Changes to a minibinder against a NifU family protein

The target was a SUF system NifU family Fe-S cluster assembly protein from Chloroflexota.

Target sequence: MYDEKILTLYNSIIQNHSRAPQNQSPINLITHQAIAINKFCGDEVQLNLKYNQNNFNISDLQLIAKGCSISIASSSIVSTLIIGLSSEKINLTRQIFEKMLDNQNITDTEIMLLGDLIYFQPLSQIQIRKKCSLLIWKSIENIKPLNPIEI

Starting binder: FNMLDLMPFEDKFHDLMGLILSGEITERKFRRWMRRVLGSDEHRNMSRRAKRLLREFGRRFLRARTLEEKKEVYSIYYKELRDMLREEALAS

Backbone model:
Amino acid sequence: MYDEKILTLYNSIIQNHSRAPQNQSPINLITHQAIAINKFCGDEVQLNLKYNQNNFNISDLQLIAKGCSISIASSSIVSTLIIGLSSEKINLTRQIFEKMLDNQNITDTEIMLLGDLIYFQPLSQIQIRKKCSLLIWKSIENIKPLNPIEI
Amino acid sequence: FNMLDLMPFEDKFHDLMGLILSGEITERKFRRWMRRVLGSDEHRNMSRRAKRLLREFGRRFLRARTLEEKKEVYSIYYKELRDMLREEALAS
């Protein structure tokens, strides 16, 4: 049951994010929500979001995550990376992360964009745990307005 | 090196989930996994209710006859245990 490569994931960066996730505090003026649930185990990641009216970037968020340490830590790190980003930049960051998990070469610039997500590289060899690290991105795909804007 | 000190409860369950979904789970592997969990500090510190639920999981998992039944038992009990432990931690 034990795999030495999986143990390299339990470094101090990953452990800190899993034990004390960033952005857990409630926020004011929520405009959007998202949730994703792993259909097999029921682990879940929810986002409460506030969008900036001028540039339509995420200006603030609350992360609510339940699950294994990998899903919590990846969600915490992603939450810190996406504040202030456009949807295009968020999607680019996801694409780079998925490239890394597929063992594709990524450039030095792409490594810098990933930030602390680089510590998930060992998951490229552990298929079932890859899905844990991707739950946050499935939540982001599901972003919906709380009160749909009337035309 | 004490492996049980590195992985939280949820992550130990996800190791088991990997064996189930890959079809590599056997009774011997499950019993080894269960001994790892039962010997952990996390188990020692669980409430009586949580310990009972974990042992019920063990009995139901071993009695399940098909892989699909084992998947269902896993999903139900992992979620119940995760939520119970989270709720108990917040109350303390």

All structures and shifts in binding were computed, not measured.

The first variant made two changes to the binder, p.Met17Glu in helix 1 and p.Tyr74Trp in helix 5. Met17 had packed against target Phe40, Cys41 and Ile128, and Tyr74 against Phe40. Relative to the starting design, the pair was predicted to make the interaction much stronger, and this variant became the parent for further changes. Glu17 still touched target Phe40 and Ile128 and added a salt bridge to Lys131, while the larger ring of Trp74 reached both Phe40 and Cys41. The pose also shifted, and binder Glu10 gained hydrogen bonds to target Ser69. Charge pairing and broader packing may both have contributed.

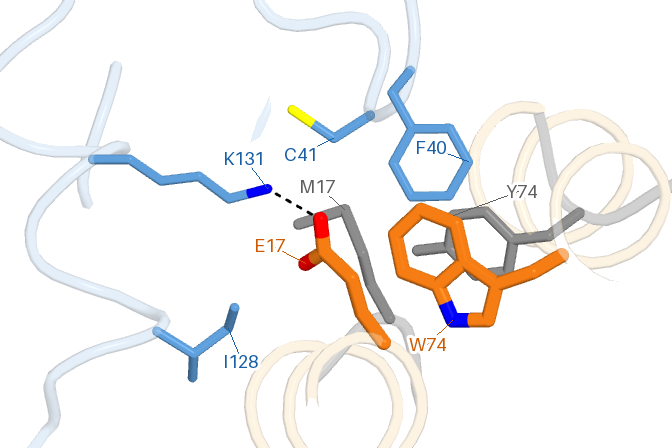
Changes p.Met17Glu and p.Tyr74Trp beside target Phe40, Cys41, Ile128 and Lys131, with old side chains gray, new ones orange and target residues blue. Each close-up shows one of several predicted models, with close polar atoms joined by dashes; the text goes by what most predictions agree on, which may be fewer bonds.

Next came p.Glu17Gln, p.Arg86Gln and p.Leu90Ala. Glu17 held the salt bridge to target Lys131. In helix 5, Arg86 hydrogen-bonded to the backbone of target Ser18 and packed on Ile72, and Leu90 grazed Arg19. With these changes in place, the binder was predicted to underperform the parent by far. No reliable pose emerged. Glutamine lacks the charge for a salt bridge, a plausible cost, but the two helix 5 side chains were shortened as well.

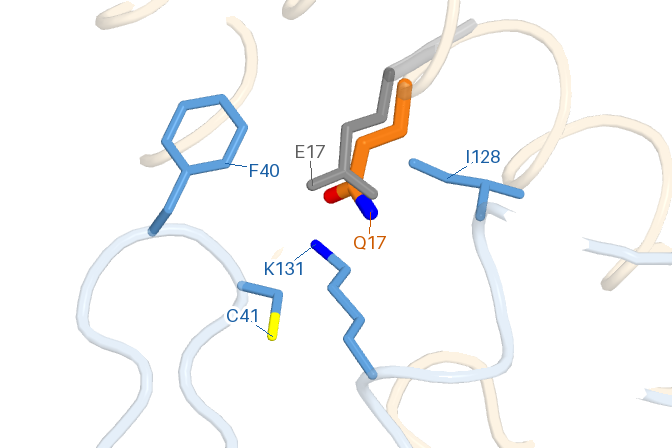
Change p.Glu17Gln, overlaid on the parent's pose, near target Phe40, Cys41, Ile128 and Lys131.

Changes p.Asp15Glu and p.Leu21Glu both fell in helix 1. Asp15 had no stable contact with the target, and Leu21 only brushed target Phe40. The binder then showed a large loss in predicted affinity. Glu15 remained out of contact, while Glu21 packed on target Phe40 and paired with Lys131. Binder Lys79 lost its contacts with target Lys39 and Cys41, but the contacts did not clearly explain so large a drop.

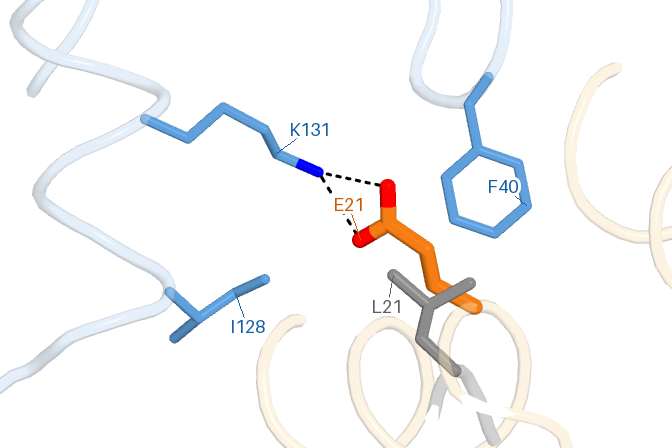
Change p.Leu21Glu near target Phe40, Ile128 and Lys131.

Another variant combined p.Glu10Asp with p.Ser75Thr. In helix 1, Glu10 had packed on target Cys68 and Ser69, hydrogen-bonded to the side chain and backbone of Ser69, and paired with Arg129. In helix 5, Ser75 had rested on target Phe40 and bonded to its backbone. These changes were computed to disfavor binding strongly. Asp10 merely packed on target Gly67 and Cys68, and Thr75 made no lasting contact. Aspartate was probably too short for the old bonds, and threonine's branch may have fitted poorly.

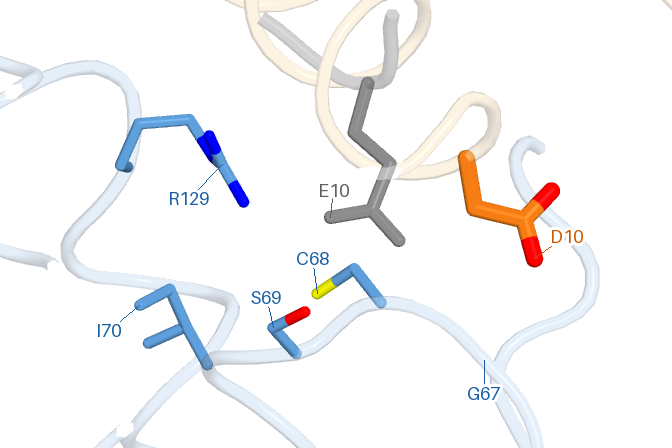
Change p.Glu10Asp near target Gly67, Cys68, Ser69, Ile70 and Arg129.

The set p.Leu4Glu, p.His14Asn and p.Arg82Phe followed. In helix 1, Leu4 had grazed target Gln15 and His14 had packed on Arg129. Arg82, in helix 5, had formed a salt bridge with target Asp43, bonded to the Cys41 backbone and packed on Gly67 and Cys68. This set was predicted to stand far below the parent, and its placement was uncertain. Phenylalanine offers neither charge nor hydrogen-bond donors, so position 82 was a likely contributor.

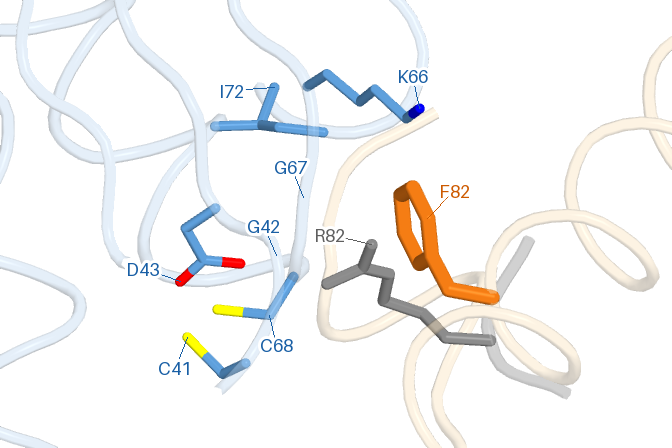
Change p.Arg82Phe, overlaid on the parent's pose, near target Cys41, Asp43, Gly67 and Cys68.

Changes p.Leu6Gln, p.Met7Tyr and p.Ser75Trp came together. Near the start of helix 1, Leu6 had brushed target Ser69 and Met7 had packed on Tyr10, while Ser75 lay against the Phe40 backbone. Relative to the parent, the modelled interaction became much weaker, with no dependable pose. Bulky rings may have crowded sites that suited a flexible methionine and a small serine.

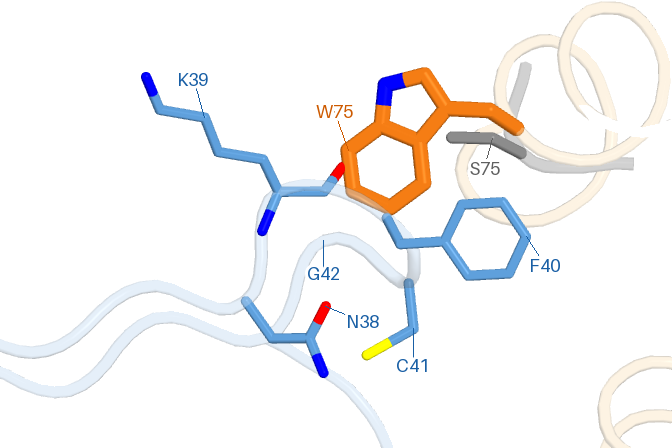
Change p.Ser75Trp, overlaid on the parent's pose, near target Lys39, Phe40, Cys41 and Gly42.

The next variant carried p.Pro8Leu, p.Leu21Glu and p.Lys79Gln. Pro8, in helix 1, had no consistent contact, and Leu21 brushed target Phe40. Lys79, in helix 5, bonded to the backbone of target Lys39 and packed on Cys41 and Gly42. With these in place, the binder was predicted to outperform the parent, and it became the new parent. Leu8 packed on target Tyr2 and Tyr10, and Gln79 kept the old contacts while adding a bond to the Phe40 backbone. Removing proline may also have steadied the helix. Glu21 only skimmed target Phe40 and Lys131, and having appeared in both a predicted loss and a predicted gain, it seemed unlikely to decide either.

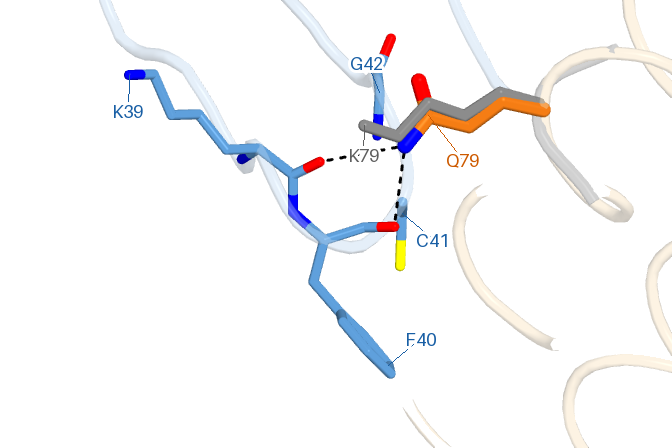
Change p.Lys79Gln near target Lys39, Phe40, Cys41 and Gly42.

On this parent, p.Met7Leu was paired with p.Glu10Ser. Met7 now packed on target Tyr10, Ile14, Gln15 and Ser69, and Glu10 still bonded to Ser69. Predicted affinity fell steeply, and the binder could not be placed with confidence. Branched leucine may not have followed methionine's path between these residues, and serine probably lacked glutamate's reach.

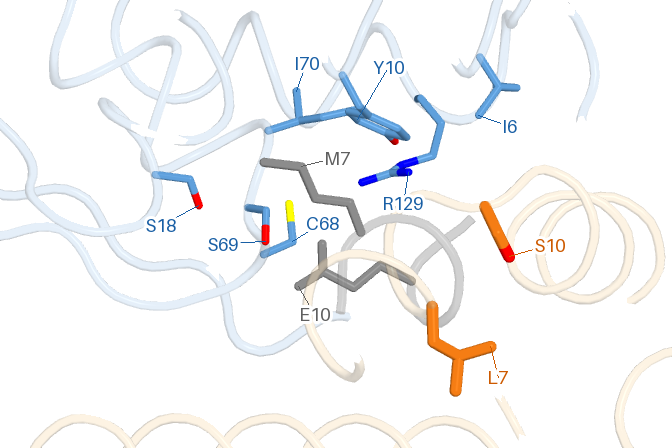
Changes p.Met7Leu and p.Glu10Ser, overlaid on the parent's pose, near target Tyr10, Cys68, Ser69 and Arg129.

Changes p.Glu10Lys and p.Glu17Lys reversed two charges in helix 1, where Glu10 had bonded to target Ser69 and Glu17 had paired with Lys131. The reversals were predicted to disfavor binding heavily. Neither lysine kept a stable contact, and the pose shifted. Repulsion from target Arg129 and Lys131 was a reasonable explanation, along with the loss of a hydrogen-bond acceptor for Ser69.

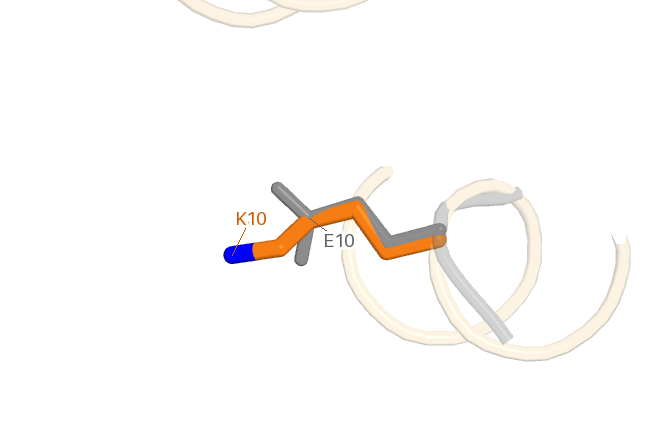
Change p.Glu10Lys, with the parent overlaid on the new pose and no target residue near enough to draw.

Changes p.Leu8Phe and p.Lys12Tyr placed aromatic rings in helix 1. Leu8 had packed on target Tyr2 and Tyr10, and Lys12 had just reached Tyr2. Against the parent, the pair was computed to fall far short. Phe8 touched the same tyrosines and Tyr12 grazed target Arg129, but the binder adopted a different pose. The local contacts did not account for the loss.

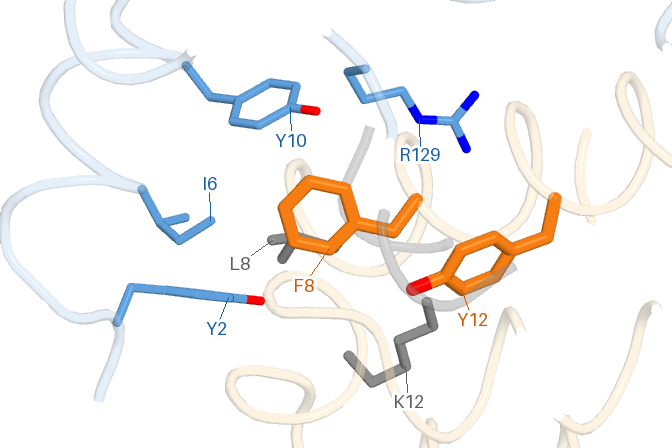
Changes p.Leu8Phe and p.Lys12Tyr near target Tyr2, Ile6, Tyr10 and Arg129.

In helix 5, p.Lys71Asn and p.Arg86Asn replaced a lysine that packed on target Phe40 and an arginine that bonded to the Ser18 backbone. The predicted interaction was much weaker than the parent's. Asn71 still touched target Phe40, but Asn86 lost contact, presumably because it was too short. Binder Gln79 also lost its bonds to the backbone of target Lys39 and Phe40, suggesting a disturbance along the helix.

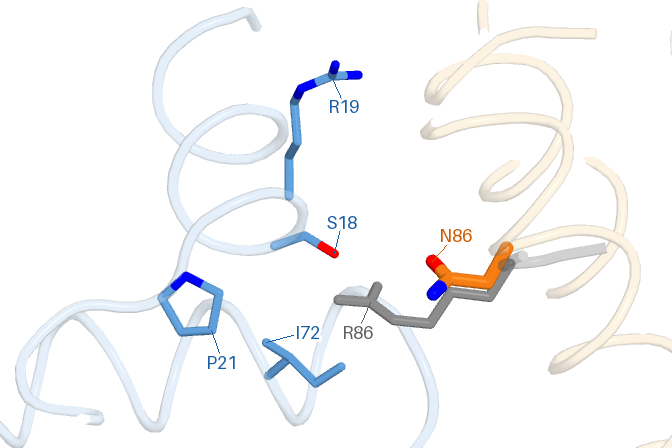
Change p.Arg86Asn near target Ser18, Arg19, Pro21 and Ile72.

Next were p.His14Met and p.Arg82Val. His14 had packed on target Ile128 and Arg129, and Arg82 had bonded to Asp43 and the Cys41 backbone. With both in place, the binder was expected to underperform the parent. Met14 retained only target Arg129, and Val82 scarcely reached Gly67. Losing the arginine's polar bonds was a likely cost, though position 14 may have shared in it.

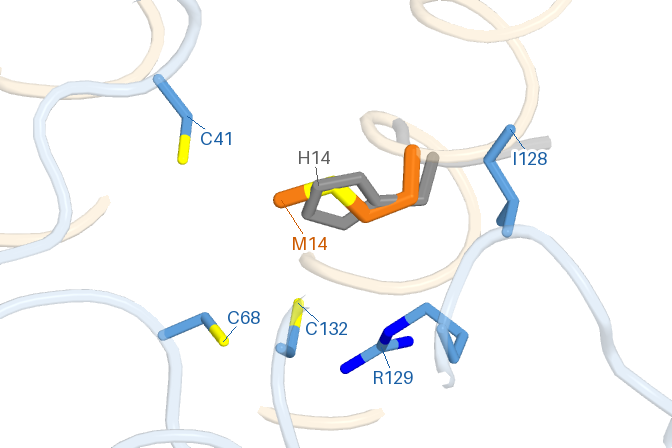
Change p.His14Met near target Cys41, Cys68, Ile128, Arg129 and Cys132.

Change p.Glu10Asp returned, now with p.Glu21His. Glu10 had bonded to target Ser69, whereas Glu21 had only skimmed Phe40 and Lys131. The binder showed a large predicted loss in affinity. In a different pose, His21 packed on target Phe40 and Asp10 had no steady partner. Aspartate had now failed to hold target Ser69 in two settings, suggesting that length mattered even when charge was preserved.

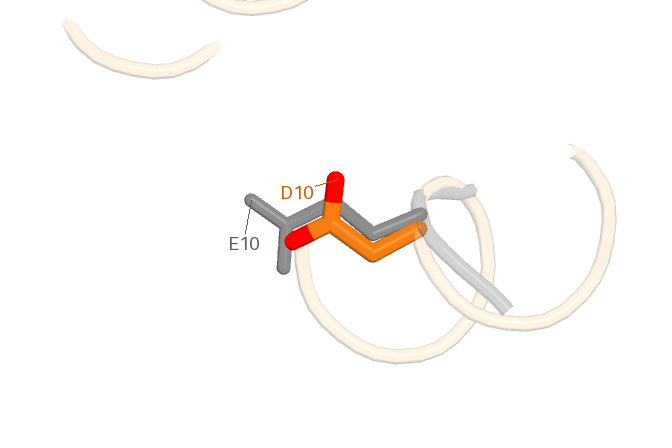
Change p.Glu10Asp, with the parent overlaid on the new pose and no target residue close enough to show.

Change p.Leu8Phe was then combined with p.Lys71Met. Leu8 had lain on target Tyr2 and Tyr10, and Lys71 on Phe40. Together they had a roughly neutral influence on predicted binding, and the parent was kept. Phe8 moved onto target Ile6 and Leu7, and Met71 stayed on Phe40, suggesting that lysine's hydrocarbon stem mattered more there than its charge. Since Phe8 was tolerated here, the earlier loss more likely involved p.Lys12Tyr or that particular pairing.

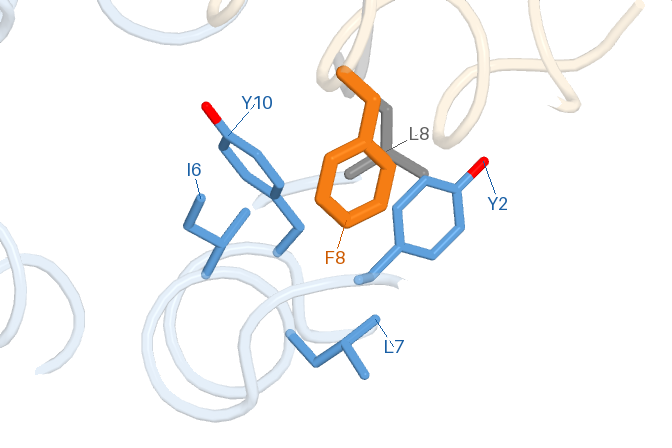
Change p.Leu8Phe near target Tyr2, Ile6, Leu7 and Tyr10.

Another set comprised p.Leu6Val, p.Lys71Val and p.Arg82Gln. Leu6 had brushed target Ser69, Lys71 had packed on Phe40, and Arg82 had paired with Asp43. The set was predicted to stand below the parent. Both valines kept the old contacts, while Gln82 bonded to the backbone of target Gly67 and made no salt bridge. Binder Gln79 also traded its backbone partners for target Cys41. A neutral hydrogen-bond donor apparently did not make up for arginine's charge and reach.

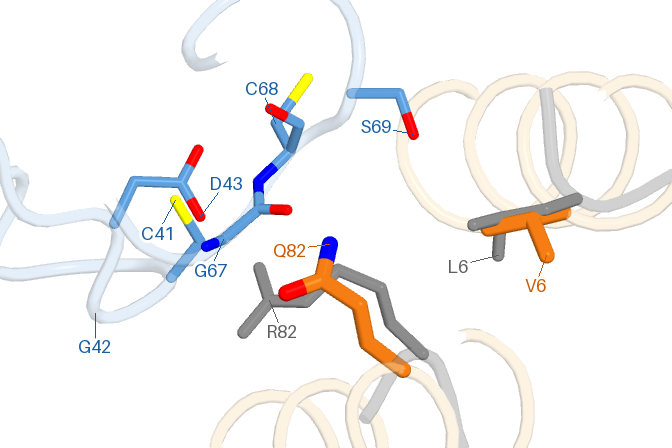
Changes p.Arg82Gln and p.Leu6Val near target Cys41, Asp43, Gly67, Cys68 and Ser69.

Changes p.Leu8Arg and p.Glu42Asn altered two neighbors of target Tyr2. Leu8 had packed on it and on Tyr10, and Glu42, in helix 3, had hydrogen-bonded to it. The modelled interaction was neither stronger nor weaker, so the parent stayed. Arg8 lightly touched target Tyr2, Ile6 and Leu7, and Asn42 lost contact. These contacts seemed dispensable, hinting that the earlier gain owed little to leucine's packing as such.

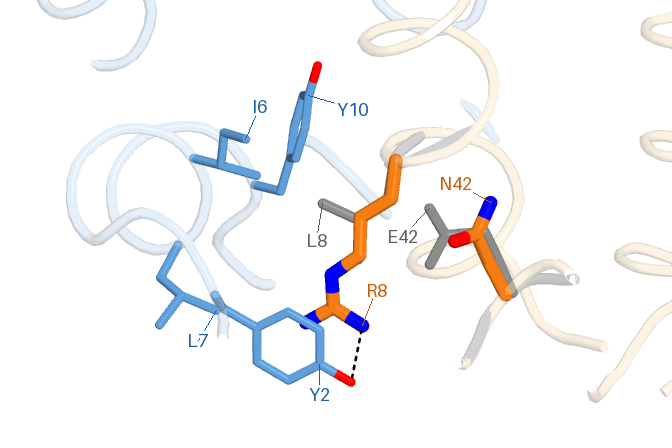
Changes p.Leu8Arg and p.Glu42Asn near target Tyr2, Ile6, Leu7 and Tyr10.

In helix 1, p.Asp11Gly came with p.Gly18Ser. Asp11 had packed on target Ile6 and Tyr10, hydrogen-bonded to Tyr10 and paired with Arg129, while Gly18 had grazed Ile128. With these in place, the binder was predicted to underperform the parent. Gly11 barely reached target Arg129, and Ser18 kept the faint contact with Ile128. The missing carboxylate was the likelier cause, and glycine may also have loosened the helix.

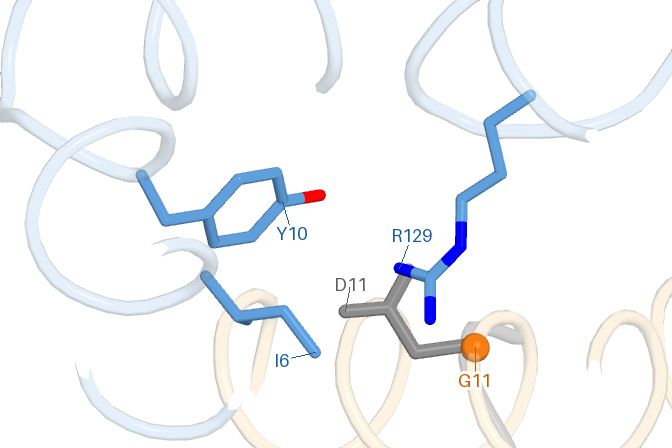
Change p.Asp11Gly near target Ile6, Tyr10 and Arg129.

Changes p.Leu4Lys, p.Glu21Asp and p.Glu42Leu were made together. Leu4 had packed on target Tyr10, Glu21 had skimmed Phe40 and Lys131, and Glu42 had bonded to Tyr2. The binder showed near parity in predicted affinity, and the parent was retained. Lys4 grazed target Gln15, Asp21 grazed Ile128, and Leu42 made no regular contact, so all three positions appeared peripheral.

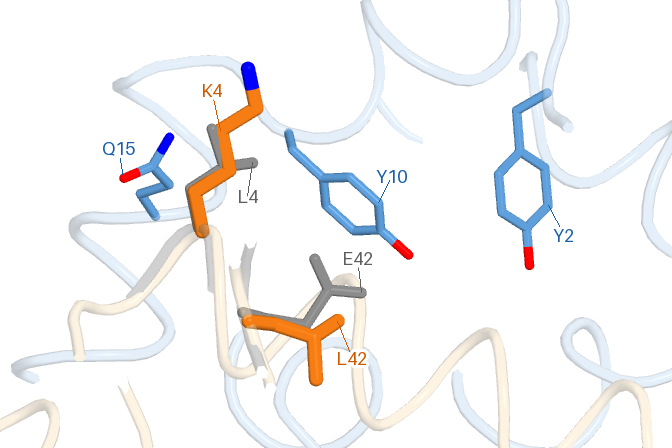
Changes p.Leu4Lys and p.Glu42Leu near target Tyr2, Tyr10 and Gln15.

The best design overall carried p.Pro8Leu, p.Met17Glu, p.Leu21Glu, p.Tyr74Trp and p.Lys79Gln. It was predicted to bind far better than the starting design, with a confidently modelled interface.

Final binder: FNMLDLMLFEDKFHDLEGLIESGEITERKFRRWMRRVLGSDEHRNMSRRAKRLLREFGRRFLRARTLEEKKEVWSIYYQELRDMLREEALAS

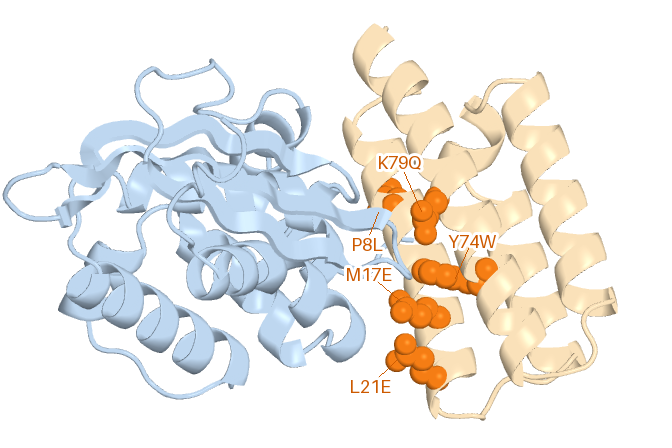
The whole final complex, with the target pale blue, the binder pale orange and side chains that differ from the start as orange spheres.

Because changes always came in groups, the preferences at single positions remained inferences. Along binder helix 1, the predictions favored acidic side chains of the right length: Glu10 for target Ser69, Asp11 for Tyr10 and Arg129, and Glu17 for Lys131. They also favored keeping flexible Met7 against target Tyr10 and Ile14, and His14 against Ile128 and Arg129.

Along binder helix 5, they favored covering the target loop around Phe40 and Cys41 with a large aromatic at 74, a small serine at 75 and a hydrogen-bond donor such as glutamine at 79. Long arginines at 82 and 86 reached target Asp43 and the Ser18 backbone. Binder positions 4, 8, 21 and 42 accepted some variety, and 71 accepted methionine. The predictions argued against shortening Glu10 or either arginine, removing or reversing the acidic charges at 10, 11 and 17, and adding bulk at 7, 12 or 75.